The target is a methylated-DNA-[protein]-cysteine S-methyltransferase DNA binding domain-containing protein from Cellvibrionaceae, possibly a single domain of it.

Target sequence: MINSHPHSHKKSEPPTEPISKEEALYLALSKIPKGKVITYGDLATLAGRPGAARWAGTMLKRLPKDTTLPWHRVINSHGTLSLREYTHRIELQRARLQEEGILFKGDKIPLSIYRW

Starting nanobody, numbered sequentially along the chain: QVQLQESGGGLVAAGGSLRLSCAASGNIFIFFTMGWYRQAPGKERELVASINNLGFTKYADSVKGRFTISRDNAKNTVYLAMASLKPEDTAVYYCAAVRNLALSLSSISEEDYKYWGQGTQVTVSS

The two are predicted to dock like this:
């Protein structure tokens, strides 16, 4: 028995779902190109919340461990990787950035070269 | 609200090919993970393939190398290209969607998908 008639109950326009602050941040995060980095402040600004760098870090900390979002491309404003609760894997982050062609100078990423 | 409509099913001989399409009404954006599920008679529904908005894919072992999932965000459409079809691929194929804020792929299960199409029959004759 096959039901061939999709049912539509269109009595009014379907609701439009707004983009949440979290979705705006994750969309901005998804756009960072391979081999480039941004700061937490840059991410917050791209997400429409300039000055909210701590909020951006909190959102990155809440990402599931198997995310495909490129959280590793977000670093602090000094060009160094964060050990704080924003991530938990500074060595993984370093390795991914190196695989993408980023050349570290000691513990720092030259922002003049790699900042998107 | 999202409405999903599958098309492209039908009868095909073993070894043949088929391409399923799933069109989404409303605004399916970059935030949705899309999946194809199938259910054969007498069996539980199973994941065939999924694709997130960044293009990361997951396939059931039984279809790897034969099926390809893809998406066209401009047309709000996800596709399943099926090649080297076998009689055991006979099933109703369902398109499904979940709003996946964190773009996880491996932690999404069937129960997370909130939007489902009505299904399209694929029959592979021997």

All structures here are computed, and the effect of each sequence change is inferred from prediction rather than measured.

## Mutant 1: positions 30, 54 and 101

I30F+L54F+L101V comes out behind the starting design in the prediction. Originally, I30 in CDR1 rests against target L27, L54 in CDR2 against target S30, T68 and L69, and L101 in CDR3 against target Y26. The substitutions stay hydrophobic but change shape, with rings at 30 and 54 and a shorter branch at 101. The mutant has no reliable pose, so a poorer fit is only an inference.

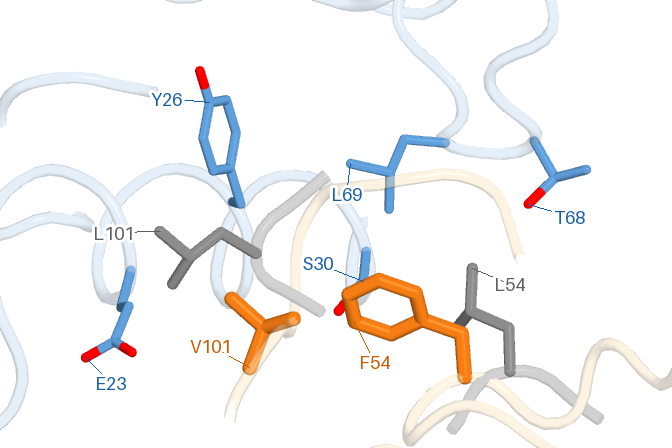
L54F and L101V near target Y26, S30, T68 and L69, with old side chains in gray, new ones in orange and target residues in blue. In every panel, a dashed line is a polar contact in that particular model; the text counts only contacts that most of the models share.

## Mutant 2: positions 54, 56 and 101

With L54Y+F56Q+L101N, computed binding drops sharply. CDR2 residues L54 and F56 both lean on target T68 in the starting design. Tyrosine adds bulk there, while glutamine and asparagine put polar amides in place of nonpolar side chains. Losing the leucine against target Y26 may be costly, but the mutant's placement is too uncertain to tell.

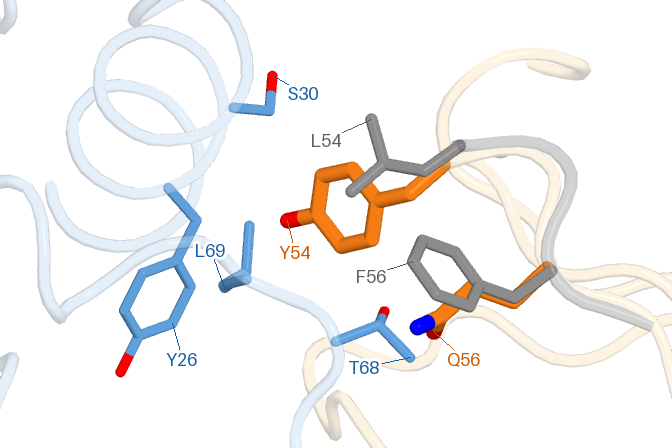
L54Y and F56Q, overlaid on the earlier pose, with target Y26, S30, T68 and L69.

## Mutant 3: positions 56, 102 and 107

Computed binding goes down for F56I+A102G+S107T. In the starting CDR3, A102 makes a backbone hydrogen bond to target T67, and S107 only grazes target D66. Glycine could keep that bond but may loosen the loop, while isoleucine removes the ring beside target T68. No dependable structure emerges to test either idea.

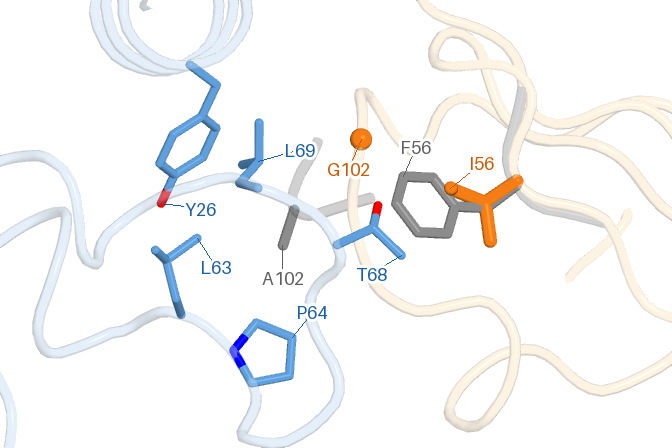
A102G and F56I, overlaid on the earlier pose, with target Y26, P64 and T68.

## Mutant 4: positions 101 and 105

The CDR3 pair L101S+L105T falls behind in the prediction, and its binding mode is unresolved. Binder L105 has no consistent contact with the target, whereas L101 lies against the ring of target Y26. Serine offers that ring little nonpolar surface, which makes it the likelier cause, although threonine at 105 could also alter the loop.

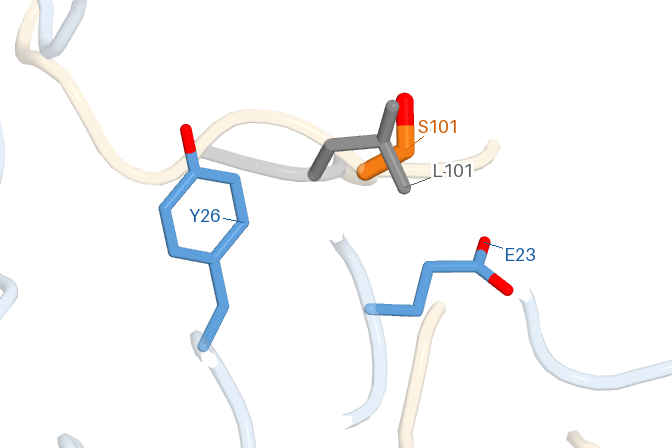
L101S, overlaid on the earlier pose, with target E23 and Y26.

## Mutant 5: positions 56 and 105

F56W+L105S also lowers computed binding. Tryptophan enlarges the ring that meets target T68, and serine replaces a CDR3 leucine with no regular partner on the target. Crowding near T68 or a change in loop shape is conceivable, but the prediction leaves the new contacts unknown.

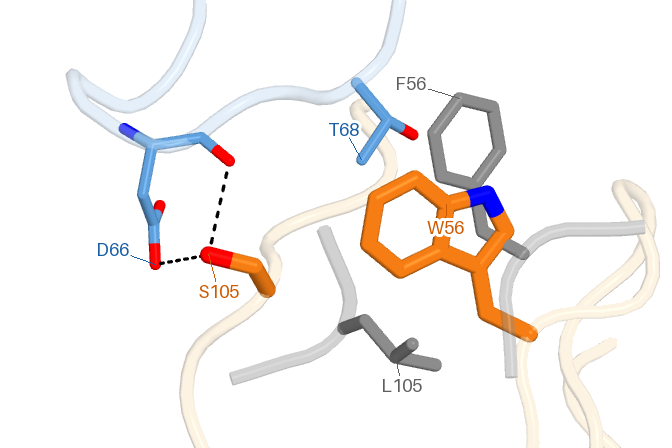
L105S and F56W with target D66 and T68.

## Mutant 6: positions 99 and 101

For R99K+L101T, the prediction is less favorable than for the starting design. R99 in CDR3 forms salt bridges with target E17 and E23. Lysine keeps the charge but lacks the broad guanidinium group that can bond in several directions, and threonine offers target Y26 less nonpolar surface than leucine does. Either could matter, as the mutant cannot be placed with confidence.

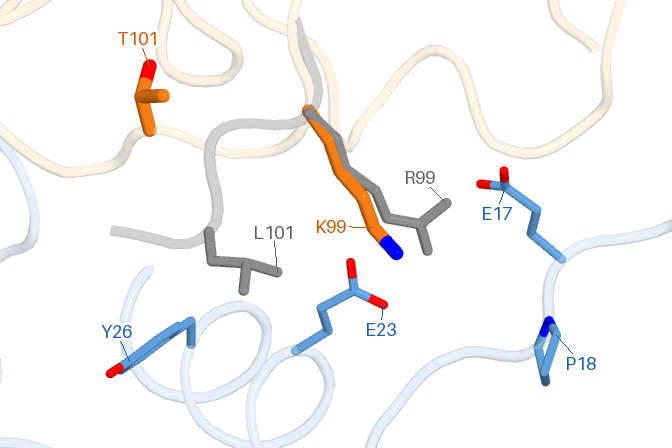
L101T and R99K, overlaid on the earlier pose, with target E17, E23 and Y26.

## Mutant 7: positions 52, 99 and 104

N52D+R99F+S104T comes out behind, with no trustworthy pose. In the starting design, N52 in CDR2 hydrogen-bonds to target T68, and S104 in CDR3 to target D66. Aspartate and threonine could in principle preserve such bonds. Phenylalanine cannot form salt bridges with target E17 and E23, so the lost charge is the most plausible explanation.

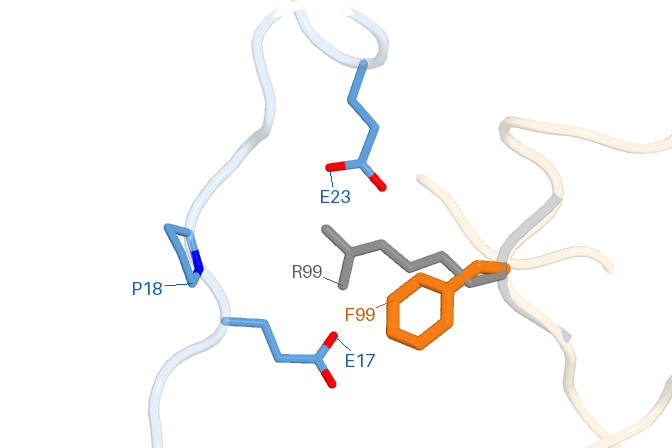
R99F, overlaid on the earlier pose, with target E17, P18 and E23.

## Mutant 8: positions 31 and 115

Computed binding declines with F31P+Y115F. F31 in CDR1 covers the hydrophobic target residues I19 and L27, while Y115 in CDR3 only brushes target E17. Proline has less reach and constrains the backbone, so it seems more disruptive than removing the tyrosine hydroxyl. The predicted structure is too uncertain to confirm this.

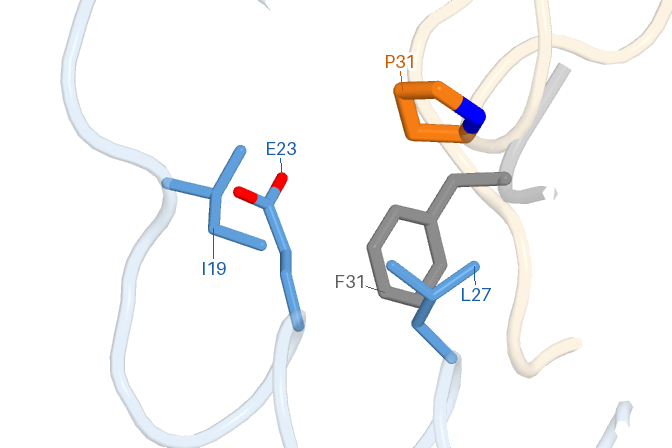
F31P with target I19, E23 and L27.

## Mutant 9: positions 56 and 107

The prediction puts F56E+S107I behind the starting design and settles on no clear pose. Glutamate replaces the ring on target T68 with a negative charge, and isoleucine replaces a hydroxyl at the fringe of target D66. Neither is an obvious partner for a loop carrying an aspartate, though their effects cannot be separated.

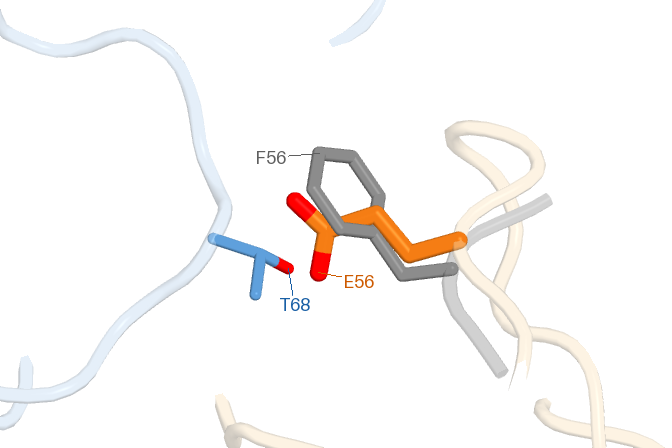
F56E with target T68.

## Mutant 10: positions 104 and 115

S104Y+Y115H brings computed binding down. The small binder S104 sits close against target D66 and hydrogen-bonds to it. Tyrosine carries its hydroxyl much farther from the backbone, probably too far to keep that geometry. Histidine alters only a marginal contact with target E17, but without a credible pose it cannot be excluded as a cause.

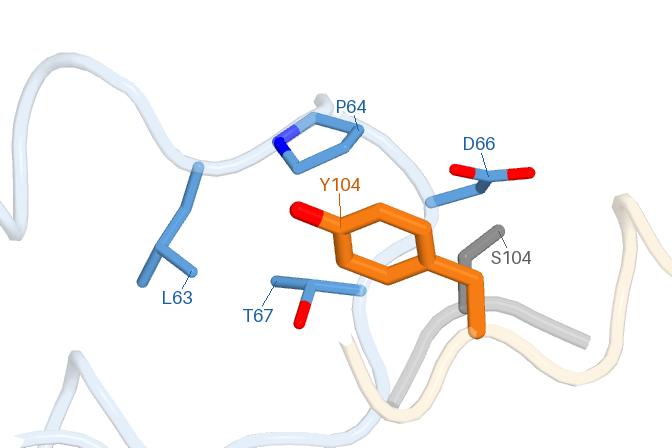
S104Y with target L63, P64, D66 and T67.

## Mutant 11: positions 31, 52 and 104

F31W+N52S+S104N trails in the prediction. Tryptophan puts a larger ring where F31 meets target I19 and L27. The other substitutions change the reach of the side chains bonded to the target loop, shortening the one at T68 and lengthening the one at D66. The complex is poorly defined, leaving it unclear which change matters.

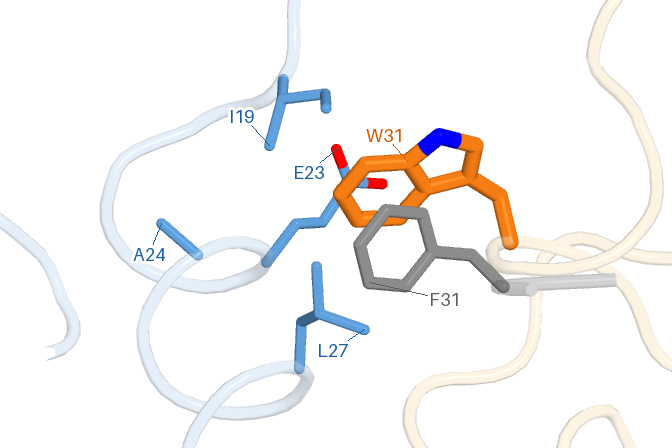
F31W, overlaid on the earlier pose, with target I19, E23 and L27.

## Mutant 12: positions 56, 101 and 104

With F56W+L101T+S104Q, computed binding goes down, so the starting sequence remains the best design so far. The mutant has more bulk facing target T68, less facing Y26 and a longer polar group facing D66, and it yields no convincing pose. Every replacement of binder L101 or S104 has accompanied a decline, though always alongside other substitutions.

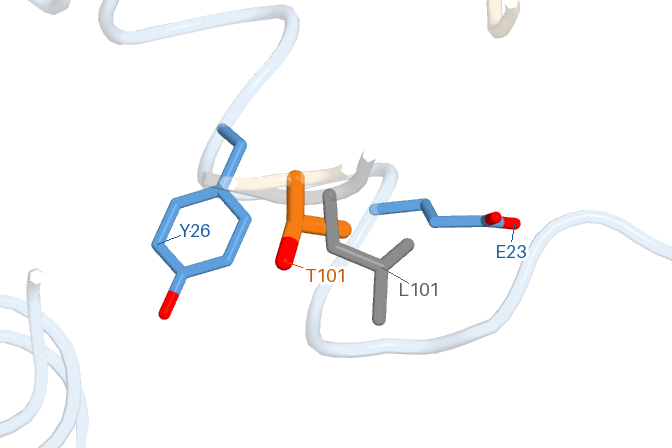
L101T, overlaid on the earlier pose, with target E23 and Y26.

## Mutant 13: positions 31, 52 and 56

F31L+N52D+F56S comes out far ahead in the prediction and becomes the best design so far. Binder L31 keeps the contacts with target I19 and L27 and adds one with E23, suggesting that a flexible aliphatic side chain fits this patch better than a ring. D52 retains the hydrogen bond to target T68, which the small S56 now only skims.

The pose also shifts: binder Q1 reaches target E17, and the backbone bond from binder A102 to target T67 is lost. Less bulk at 31 and 56 may let the nanobody settle differently, but no substitution can be credited alone. N52D also appears in mutant 7, which falls behind, so its companions evidently matter.

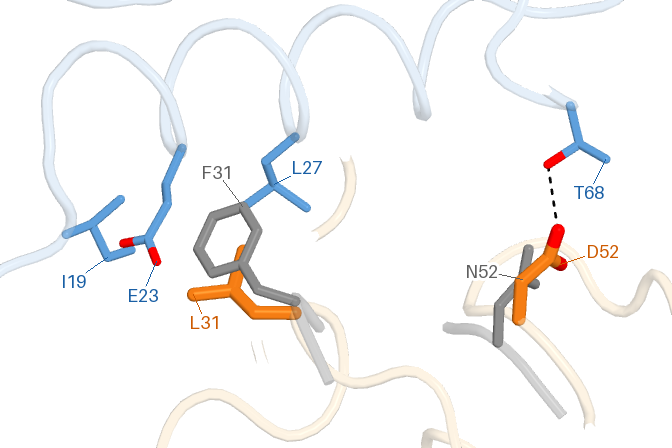
F31L and N52D with target I19, E23, L27 and T68.

## Mutant 14: positions 52 and 106

Adding D52K+S106N raises computed binding by a large margin, making this the best design so far. Both substitutions give up hydrogen bonds. Binder K52 makes only glancing contact with target T68, and N106 in CDR3 has no stable partner, whereas S106 bonded to target D66.

The new contacts appear elsewhere as the pose moves again. Binder L54 leaves target T68 and L69 for K31 on the helix, while binder A102 meets target P64 and regains its backbone bond to T67. Releasing the old bonds may permit this arrangement, and lysine may suit a loop containing target D66 better than aspartate does. Both explanations are inferences.

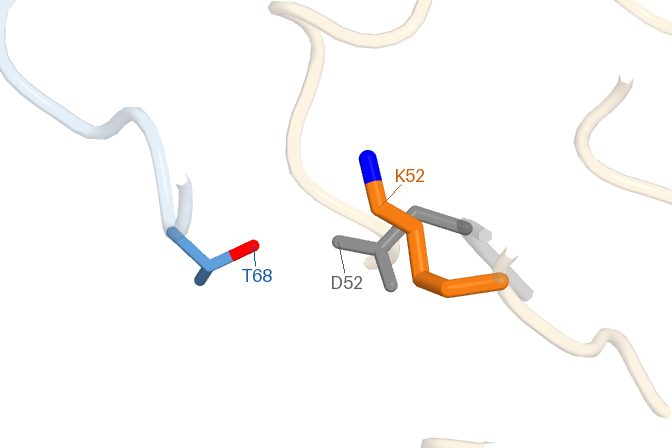
D52K with target T68.

## Mutant 15: positions 31, 52 and 103

L31F+K52N+L103P falls far behind the best design so far in the prediction, with no well-defined pose. It restores the original ring where binder L31 meets target I19, E23 and L27, and the original asparagine near target T68. Proline replaces a CDR3 leucine that has little contact with target P64, but it could distort the backbone between binder A102 and S104, both hydrogen-bonded to the target. The result is consistent with a preference for L31 and K52 without isolating either.

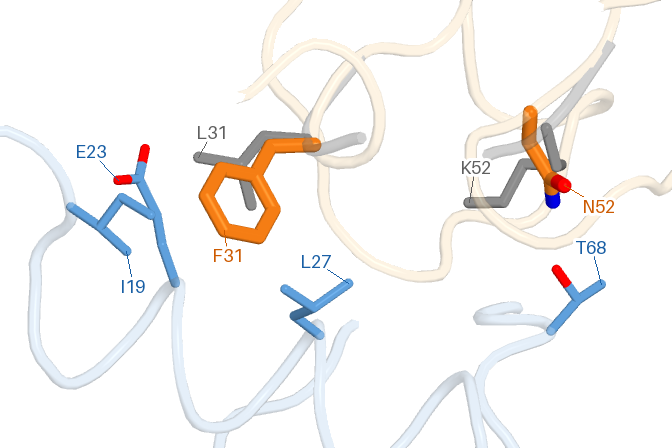
L31F and K52N, overlaid on the earlier pose, with target I19, E23, L27 and T68.

## What the predictions favor

The best design overall is mutant 14, which carries F31L+N52K+F56S+S106N relative to the start. It has a confidently modelled interface and far better computed binding than the starting nanobody.

Final sequence: QVQLQESGGGLVAAGGSLRLSCAASGNIFILFTMGWYRQAPGKERELVASIKNLGSTKYADSVKGRFTISRDNAKNTVYLAMASLKPEDTAVYYCAAVRNLALSLNSISEEDYKYWGQGTQVTVSS

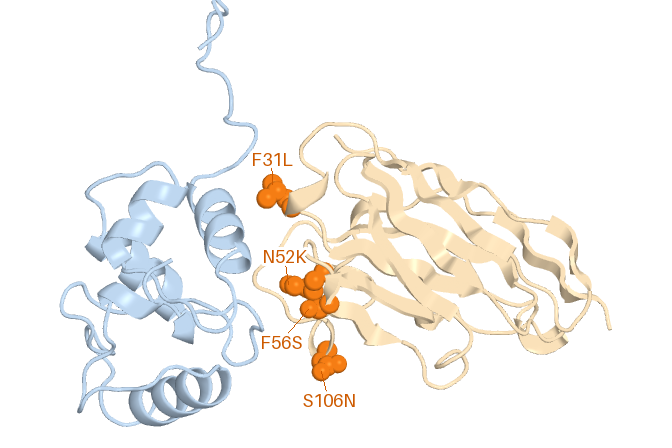
The final complex, with the target in pale blue, the binder in pale orange and the side chains that differ from the start as orange spheres.

Along the target helix and neighboring I19, the predictions favor aliphatic side chains. Binder I28, I30 and L31 cover target I19, E23 and L27, binder L101 rests on target Y26 and L27, and binder L54 lies against target S30 and K31.

Polar contacts border this patch. Binder R99 pairs with target E23 and bonds to the backbone of P18, and binder N53 bonds to target S30. Small side chains appear to suit the target loop, where binder A102 fits against Y26 and P64 and bonds through its backbone to T67, and binder S104 bonds to D66. The favored design also has lysine at 52, serine at 56 and asparagine at 106, none of them a main contact, so direct bonds to target T68 appear dispensable.

The predictions disfavor designs with aromatic residues at binder positions 30, 31 or 54, shorter or polar residues at 101, larger ones at 104, replacement of R99, glycine at 102, or proline at 31 or 103. Because every mutant combines substitutions, these preferences are provisional for any single position.